# Substitutions in an antibody Fv modelled against cryptochrome DASH

The target was the photolyase/cryptochrome alpha/beta domain of cryptochrome DASH from Synechocystis sp.

Target sequence: PTVLVWFRNDLRLHDHEPLHRALKSGLAITAVYCYDPRQFAQTHQGFAKTGPWRSNFLQQSVQNLAESLQKVGNKLLVTTGLPEQVIPQIAKQINAKTIYYHREVTQEELDVERNLVKQLTILGIEAKGYWGSTL

The binder was an antibody Fv with heavy (HC) and light (LC) chains.

Starting sequences: VH: QVQLVQSGAEVKKPGASVKVSCKASGYTFTDDQIHWVRQAPGQGLEWMGYIDPQINLTKYNEKFKGKATMTSDTSASTAYMELSSLRSDDTAVYYCARLELRHGYLDYWGQGTTVTVSS VL: DIVMTQSPSTLSASVGDRVTITCKASQSIYSPVAWYQQKPGKAPKLLISDASYLQSGVPSRFSGSGSGTEFTLTISSLQPDDFATYFCQQYLDTTRTFGQGTKLEIK

Here is the predicted structure of the unmutated complex.
Amino acid sequence: PTVLVWFRNDLRLHDHEPLHRALKSGLAITAVYCYDPRQFAQTHQGFAKTGPWRSNFLQQSVQNLAESLQKVGNKLLVTTGLPEQVIPQIAKQINAKTIYYHREVTQEELDVERNLVKQLTILGIEAKGYWGSTL
Amino acid sequence: QVQLVQSGAEVKKPGASVKVSCKASGYTFTDDQIHWVRQAPGQGLEWMGYIDPQINLTKYNEKFKGKATMTSDTSASTAYMELSSLRSDDTAVYYCARLELRHGYLDYWGQGTTVTVSS
Amino acid sequence: DIVMTQSPSTLSASVGDRVTITCKASQSIYSPVAWYQQKPGKAPKLLISDASYLQSGVPSRFSGSGSGTEFTLTISSLQPDDFATYFCQQYLDTTRTFGQGTKLEIK
Repeated sequence: PTVLVWFRNDLRLHDHEPLHRALKSGLAITAVYCYDPRQFAQTHQGFAKTGPWRSNFLQQSVQNLAESLQKVGNKLLVTTGLPEQVIPQIAKQINAKTIYYHREVTQEELDVERNLVKQLTILGIEAKGYWGSTL
Repeated sequence: QVQLVQSGAEVKKPGASVKVSCKASGYTFTDDQIHWVRQAPGQGLEWMGYIDPQINLTKYNEKFKGKATMTSDTSASTAYMELSSLRSDDTAVYYCARLELRHGYLDYWGQGTTVTVSS
Repeated sequence: DIVMTQSPSTLSASVGDRVTITCKASQSIYSPVAWYQQKPGKAPKLLISDASYLQSGVPSRFSGSGSGTEFTLTISSLQPDDFATYFCQQYLDTTRTFGQGTKLEIK
């Protein structure tokens, strides 16, 4: 029995509600970041979503998060793939009870969340999404 | 420089097993996944699965569940793939490849290990 | 599984020719498509990622294009070193799939 904290665009520890809630569970925490191959996909207009310089910046941000977690005695599992496939598979393999994550607002990210929750429901794993700011 | 060096060719009889090794160098072994790809004689490439050595996380192509077992030894920077209950149609070249973590493509490949299964 | 269908299966061409290899996905996959070159007895070599991004050290005569369901690899002026088998691969889905390959032969 463990819990999973899925880091998304919230690549820092300060005021991180999902992490705070995971800590209150008293269970072991696996922190995960997943590089999504769609980040480099071109739009219908032919524009790249992420260029080489944005990719390097993202890599540095992920490394900074990993270092911050290490300073508090944890570590970041970094992986790649469609989060709605990969996160549930990791959760099943580590026998996670609950997945904690920051809710997002764009339609693309809402679709990812919907598909992820569908998969977690099939696996009997609880999904707990949190907003990063008051509405 | 990143390098993946695989164990040598194997000739086996049906029913036997074989364990192929893939030794990585030039990067921190636990940072990236090792993927396995099969190529039967005269055929194309077929993805078999991967191991993530950081937490021994594995994912298998459904076709190879029960046939292949992927493991790693982080102290030796080596990934392994064991094939069990070999049959003649398991004859192929087996490649290991490093996944480029940010994007998900396979950037460095081992030289391949030929496994021949014959009676 | 996402099926990648390559055409042609075999392509005969002469040095200096412009050649194009097409890969069609069974569903829309945006652009996480790689192209590999494989010479006999050798491991595949990555040429292009994300449909169009040329890898370091790969000659500029190689180019890729496409998004969605149809992707192409183009060699603008074929050189002797380019006779090989070429594979496309999607890496959007966890279960990665390759095209069946295109063997580029000297005419």

The site centred on the target strand L77–T80. On one side lay Y35, Q59 and the P37–A41 segment, and on the other a helix carrying Q85, Q89, I90 and Q93.

Numbering is sequential along each chain. Binder residues carry HC or LC, and unprefixed residues belong to the target. All structures and binding outcomes were computed, and none was measured.

## LC Y30M

LC Y30, in CDR-L1, rested against target R38 and A41. The binder bearing methionine was predicted to stick slightly better than the starting design and became the running best.

Methionine kept both partners, while HC N56 lost its backbone hydrogen bond to Q93. The contacts did not explain the gain, but an aromatic ring seemed unnecessary here.

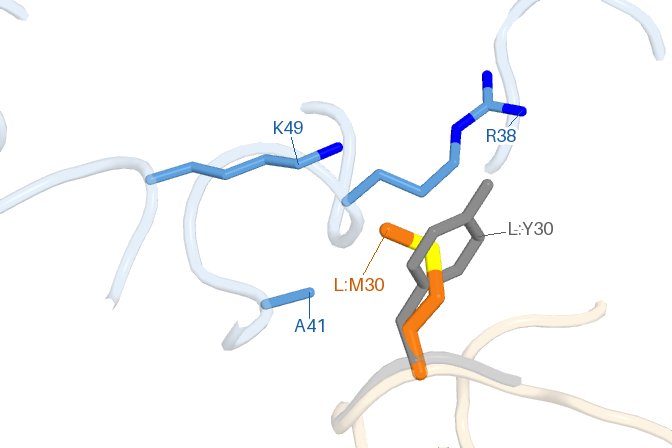
LC Y30M, with the old side chain gray, the new one orange, and target R38, A41 and K49 blue. Only one of the repeated predictions is pictured each time, with dashes for its possible hydrogen bonds; only those that persist from model to model count as bonds in the text.

## HC R102P/LC M30Y

HC R102, in CDR-H3, lay against Y35 and Q59 and hydrogen-bonded to S55 and Q59. LC M30 touched R38 and A41. Per the model, the pair probably lowered affinity, and it was dropped.

Proline kept the packing and traded arginine's hydrogen bonds for a backbone bond to T80. Tyrosine added a bond to Q42. Packing lost elsewhere, on Y35, F40 and L77, may have outweighed these additions.

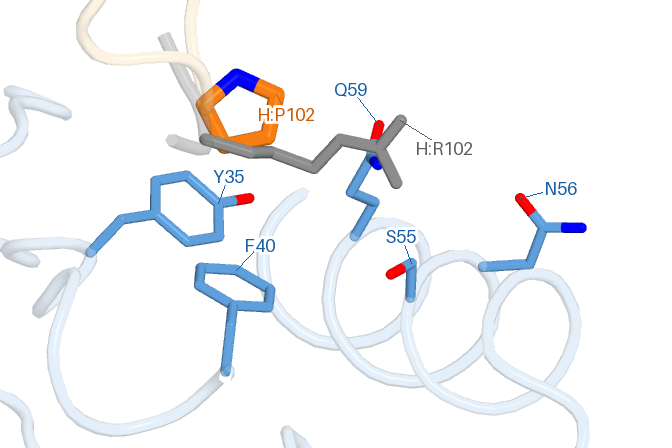
HC R102P beside target Y35, F40, S55 and Q59.

## LC S52Y/D93H

LC S52, in CDR-L2, grazed Q42, and LC D93, in CDR-L3, hydrogen-bonded to Q85. After these substitutions, the binder showed a predicted loss in affinity, so the running best stood.

Tyrosine packed against Q42, and histidine kept a bond to Q85. The heavy chain, however, gave up contacts with L77, T79 and I90, which possibly mattered more than the hydrogen bonds gained elsewhere.

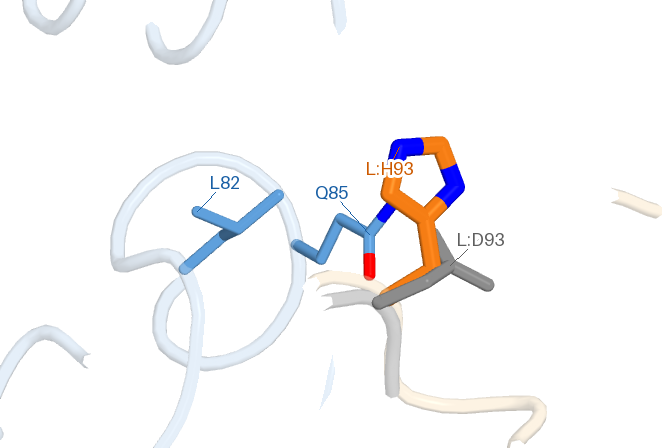
LC D93H beside target L82 and Q85.

## HC L57I/LC P32Y

HC L57, in CDR-H2, contacted I90 and Q93, while LC P32, in CDR-L1, sat against P37. This variant was predicted to stick far worse than the running best and was discarded.

Isoleucine retained leucine's partners. Tyrosine reached R54 and hydrogen-bonded to the backbone of P37 and A41, but the Fv shifted on the target. The larger ring may not have fitted the original arrangement, although neither substitution was isolated.

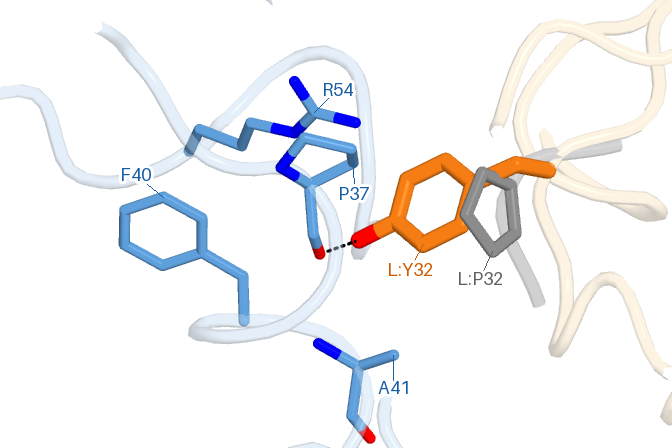
LC P32Y among target P37, F40, A41 and R54.

## LC T94D

LC T94, in CDR-L3, hydrogen-bonded to Q85 through both backbone and side chain. Per the model, aspartate probably lowered affinity slightly, and the variant was set aside.

Only the backbone bond survived, and heavy-chain contacts rearranged. In this background, the likely cost was a charged side chain left without a hydrogen-bond partner on the target.

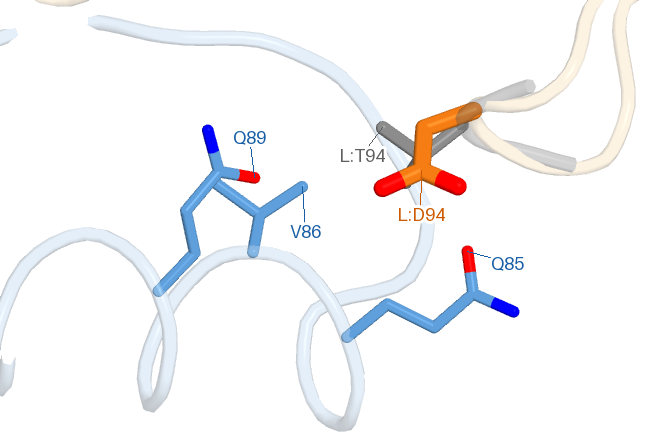
LC T94D beside target Q85, V86 and Q89.

## HC Q54R/L101I/LC M30Y

HC Q54, in CDR-H2, touched K75 and L77. HC L101, in CDR-H3, covered Y35, V78 and T79 and made a backbone bond to T80. LC M30 met R38 and A41. The variant showed approximate parity in computed affinity with the running best, which was retained.

Arginine bonded to the L76 backbone, and tyrosine added Q42. Isoleucine exchanged packing on Y35 for T80 and preserved the backbone bond. Small effects may have cancelled.

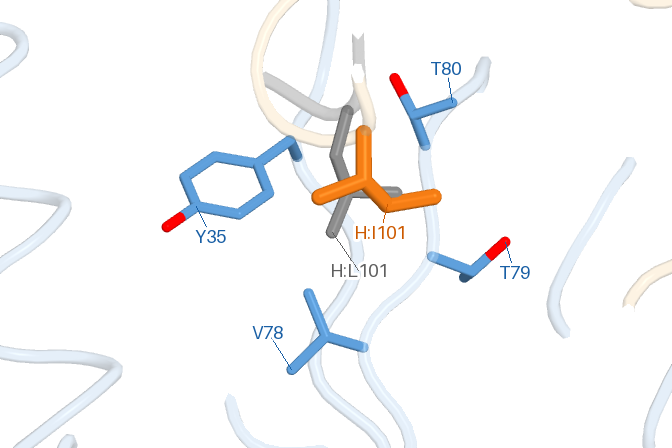
HC L101I with target Y35, V78, T79 and T80.

## LC P32W

LC P32 made a compact contact with target P37. The binder bearing tryptophan was predicted to stick far worse than the running best and was not kept.

The Fv could no longer be placed reliably, so no new contacts could be assigned. This single substitution suggested that the position had little room for a bulky ring, or that the loop depended on proline's rigidity.

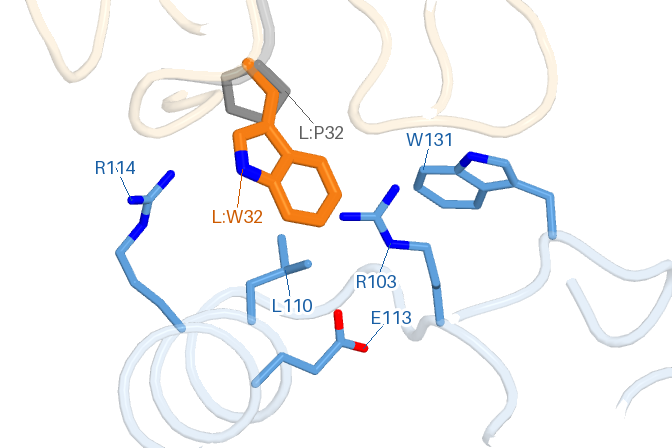
LC P32W, with the old binder laid onto the new pose, near target R103, L110, E113, R114 and W131.

## HC L57I/LC S31V

HC L57 lay against I90 and Q93, and LC S31, in CDR-L1, skimmed F40, A41 and Q42. Per the model, the pair probably lowered affinity greatly, and the running best was unchanged.

No dependable binding geometry emerged. Both new residues were beta-branched, which can restrict loop conformation. HC L57I had now appeared in two large losses, but never alone, so the cause remained open.

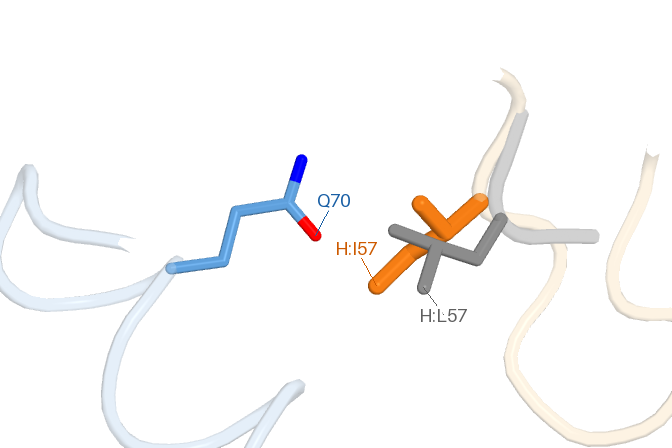
HC L57I near target Q70, with the old binder overlaid on the new pose.

## HC L101V/H103R

HC L101 covered Y35, V78 and T79 and bonded to T80, while HC H103, also in CDR-H3, touched F40. After these substitutions, the binder showed a predicted gain in affinity and became the running best.

Valine packed along V78–T80 and kept the backbone bond, whereas arginine found no lasting partner. HC T58 gained a backbone bond to Q89. The shorter valine may have seated the loop better, but an indirect effect of arginine could not be excluded.

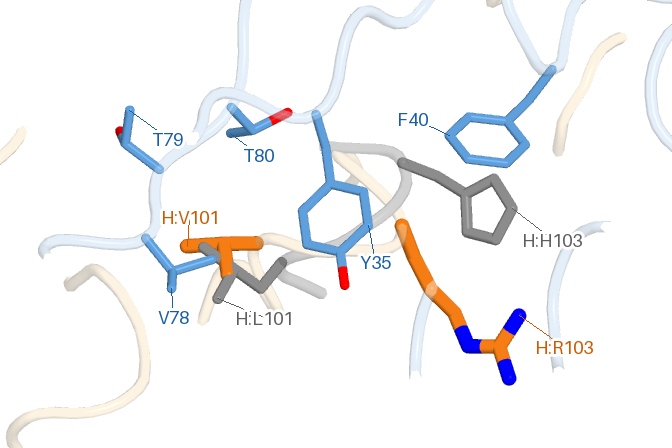
HC L101V/H103R with target Y35, F40, V78, T79 and T80.

## HC Q54E/R102P/LC T94D

HC Q54 touched L77, HC R102 engaged Y35 and Q59, and LC T94 hydrogen-bonded to Q85. The variant was predicted to stick far worse than the running best and was dropped.

Its placement was too uncertain for contacts to be read. Adding two acidic residues while removing an arginine may have been too large a combined change.

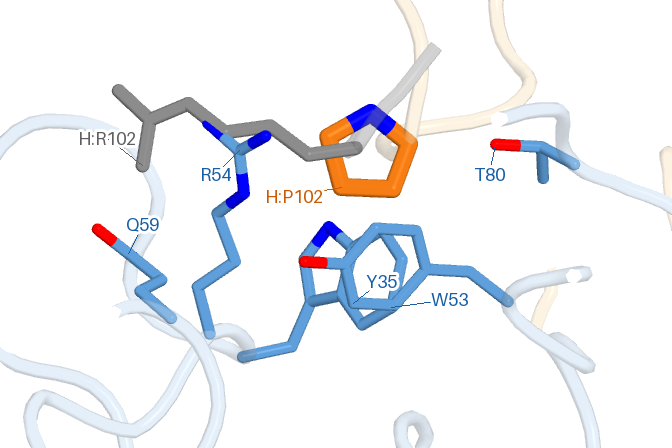
HC R102P with target Y35, W53, R54, Q59 and T80.

## HC Q54M/LC S31T/L92M

HC Q54 rested on L77, LC S31 bonded to the Q42 backbone, and LC L92, in CDR-L3, touched R38 and L82. Per the model, these substitutions probably left affinity about the same, and they were not carried forward.

HC M54 stayed on L77, LC T31 met Q45, and LC M92 packed against P37 and R38. These looked like exchanges of similar value.

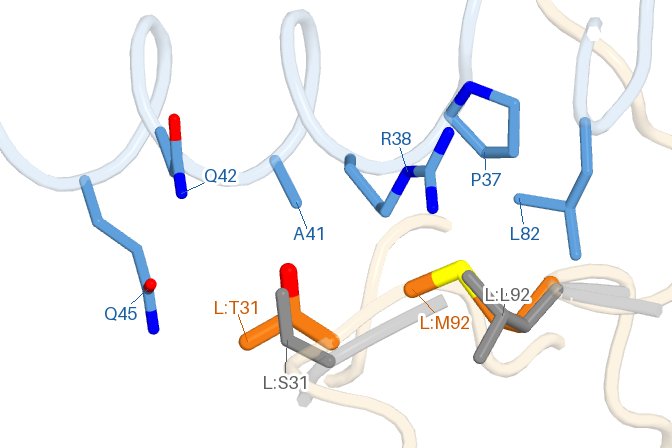
LC S31T/L92M near target P37, R38, Q42, Q45 and L82.

## HC Y50N/D52Y/LC S31T

In CDR-H2, HC Y50 hydrogen-bonded to Q89 and HC D52 only brushed L77–T79. LC S31 bonded to the Q42 backbone. The variant showed a loss in computed affinity relative to the running best and was discarded.

HC Y52 covered the strand and bonded to the V78 backbone, but HC N50 and LC T31 lost their predecessors' hydrogen bonds. HC T58 also let go of Q89 and Q93. Those losses plausibly outweighed the new packing.

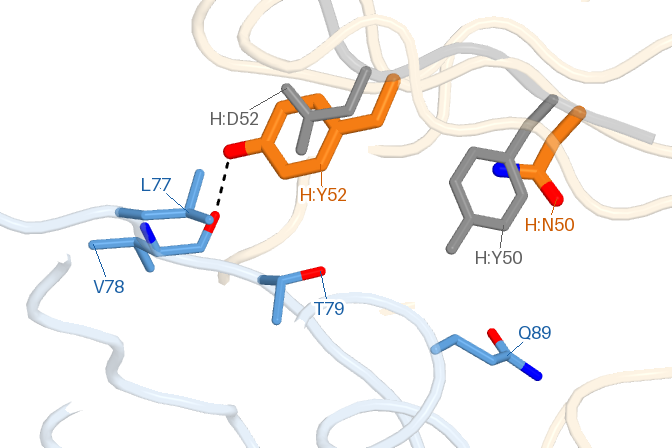
HC Y50N/D52Y with target L77, V78, T79 and Q89.

## HC D52W/LC D93S/T94D

HC D52 had scant contact with L77–T79, while LC D93 and LC T94 both hydrogen-bonded to Q85. The binder bearing all three substitutions was predicted to stick slightly better and became the running best.

Tryptophan spanned V78, T79 and I90, and HC I55 gained contacts with I90 and Q93 as HC L57 and HC T58 lost some on that helix. Serine made little contact. LC D94 kept the backbone bond to Q85 and this time also bonded to Q89. Either that new partner or the indole's broad nonpolar face could have helped.

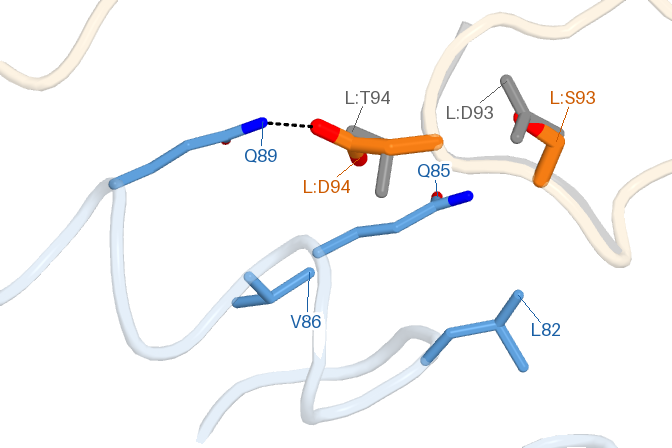
LC D93S/T94D beside target L82, Q85, V86 and Q89.

## HC R102W/G104H

HC R102 lay against Y35 and Q59 and hydrogen-bonded to the latter. HC G104, in the same loop, grazed T80. Per the model, the pair probably lowered affinity sharply, so the running best stood.

The prediction gave no trustworthy arrangement of the complex. Two rings may have crowded CDR-H3, particularly where glycine had needed no side-chain space.

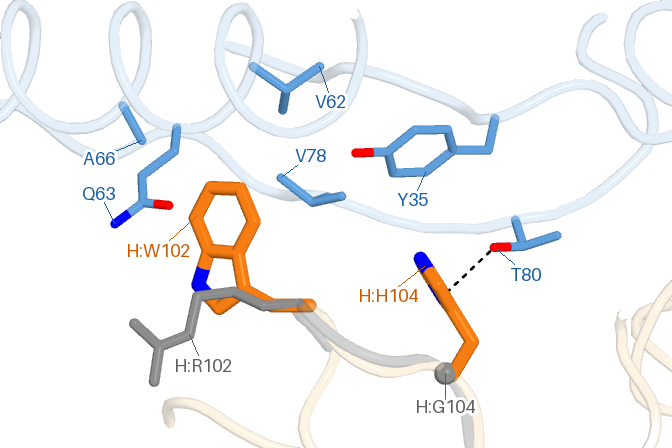
HC R102W/G104H, with the old binder laid onto the new pose, near target Y35, V62, V78 and T80.

## HC G104S/LC P32A

HC G104 lay just within reach of T80, and LC P32 sat on P37. After these substitutions, the binder showed a predicted loss in affinity relative to the running best and was not kept.

Serine hydrogen-bonded to T80, but alanine held no consistent contact, and the bond from LC D94 to Q89 disappeared. Losing proline's packing or rigidity was a plausible cause, though it was not isolated.

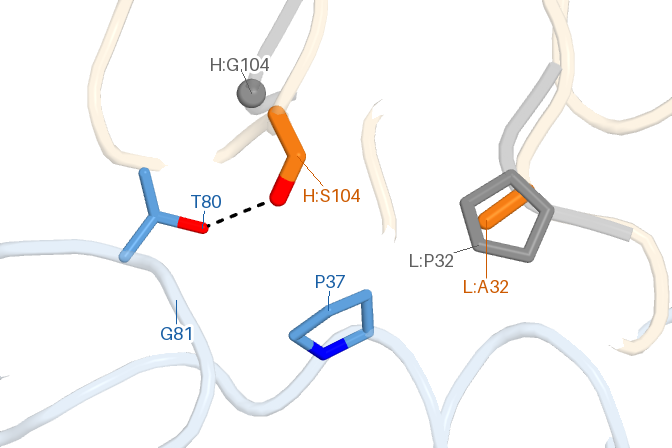
HC G104S/LC P32A with target P37, T80 and G81.

## HC R102P/G104S

HC R102 engaged Y35 and Q59, and HC G104 lightly touched T80. This variant was predicted to stick about as well as the running best, which stayed in place.

Proline packed against Y35, F40 and Q59, and both its backbone and the serine hydrogen-bonded to T80. These contacts may have compensated for arginine's lost bond to Q59.

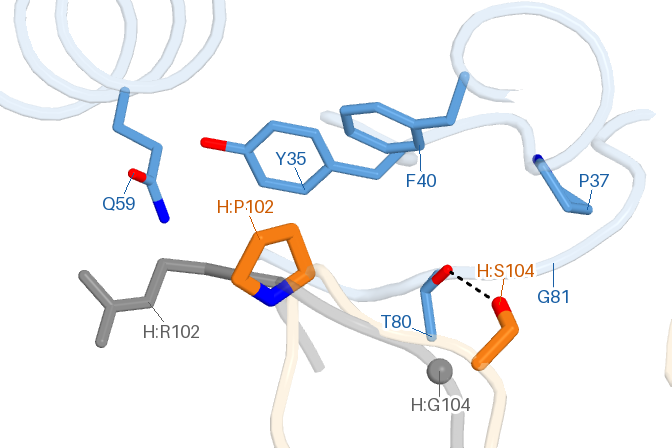
HC R102P/G104S among target Y35, F40, Q59 and T80.

## HC W52L/R102F

HC W52 covered V78, T79 and I90, and HC R102 met Y35 and Q59. Per the model, the pair probably lowered affinity relative to the running best, and it was dropped.

Leucine hardly reached the strand. Phenylalanine kept arginine's packing and added V62, but could not hydrogen-bond to Q59. Reduced coverage of the strand likely contributed, perhaps along with the loss of LC D94's bond to Q89.

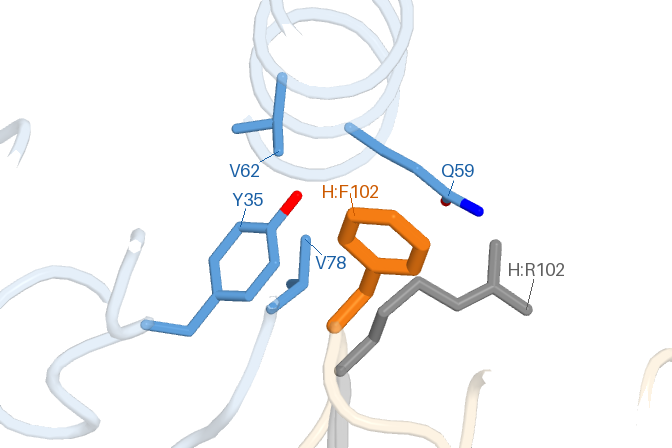
HC R102F beside target Y35, Q59, V62 and V78.

## HC V101L/R102V/LC L92V

HC V101 lay along V78–T80, HC R102 contacted Y35 and Q59, and LC L92 touched L82. The variant showed near parity in computed affinity with the running best and did not replace it.

HC L101 reached Y35 and kept the backbone bond to T80. HC V102 packed against Y35, F40 and Q59, and LC V92 stayed on L82. Nonpolar packing apparently could stand in for arginine in this combination.

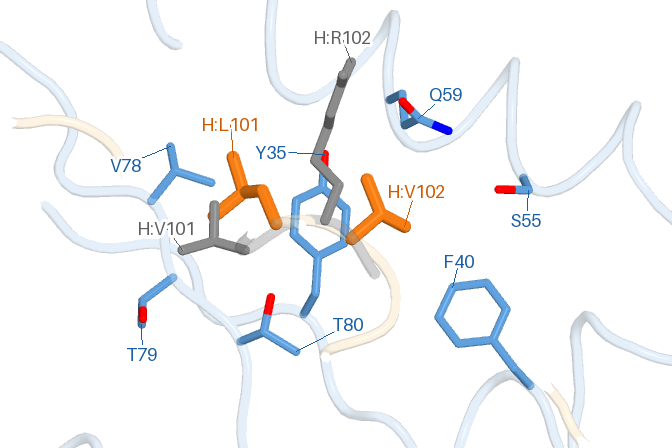
HC V101L/R102V with target Y35, F40, Q59 and V78–T80.

## The resulting design

The overall best design carried HC D52W/L101V/H103R and LC Y30M/D93S/T94D. It was predicted to bind far better than the start, with a confidently modelled interface.

Final sequences: VH: QVQLVQSGAEVKKPGASVKVSCKASGYTFTDDQIHWVRQAPGQGLEWMGYIWPQINLTKYNEKFKGKATMTSDTSASTAYMELSSLRSDDTAVYYCARLEVRRGYLDYWGQGTTVTVSS VL: DIVMTQSPSTLSASVGDRVTITCKASQSIMSPVAWYQQKPGKAPKLLISDASYLQSGVPSRFSGSGSGTEFTLTISSLQPDDFATYFCQQYLSDTRTFGQGTKLEIK

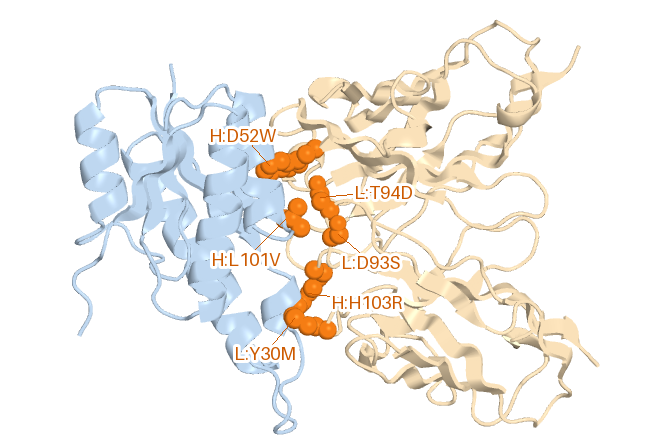
The whole final complex, with the target pale blue, the binder pale orange and side chains that differ from the start as orange spheres.

## What the target wants from a binder

The predictions favored nonpolar coverage of the target's L77–T80 strand. HC position 101 accepted valine, leucine or isoleucine, each preserving the backbone hydrogen bond to T80. At HC position 52, tryptophan bridged the strand and I90, where aspartate and leucine made little contact. HC I55, HC N56 and HC L57 continued the interface along the helix toward Q93.

HC position 102 packed against Y35 and Q59. Arginine added a hydrogen bond, but proline and valine each matched it in a particular combination. On the light chain, the predictions favored proline at position 32 against P37 and, slightly, methionine at position 30 against R38 and A41. LC position 94 supplied a backbone bond to Q85 and seemed best served by a polar side chain that reached Q85 or Q89.

The predictions argued against replacing LC P32, especially with a large aromatic residue, and against placing bulky rings at HC positions 102 and 104 together. Both variants containing HC L57I, and the combination HC Q54E/R102P/LC T94D, also fared very poorly, though individual causes were unresolved. New hydrogen bonds often appeared in variants predicted to bind more weakly, so a local gain had to be weighed against what the rest of the interface lost.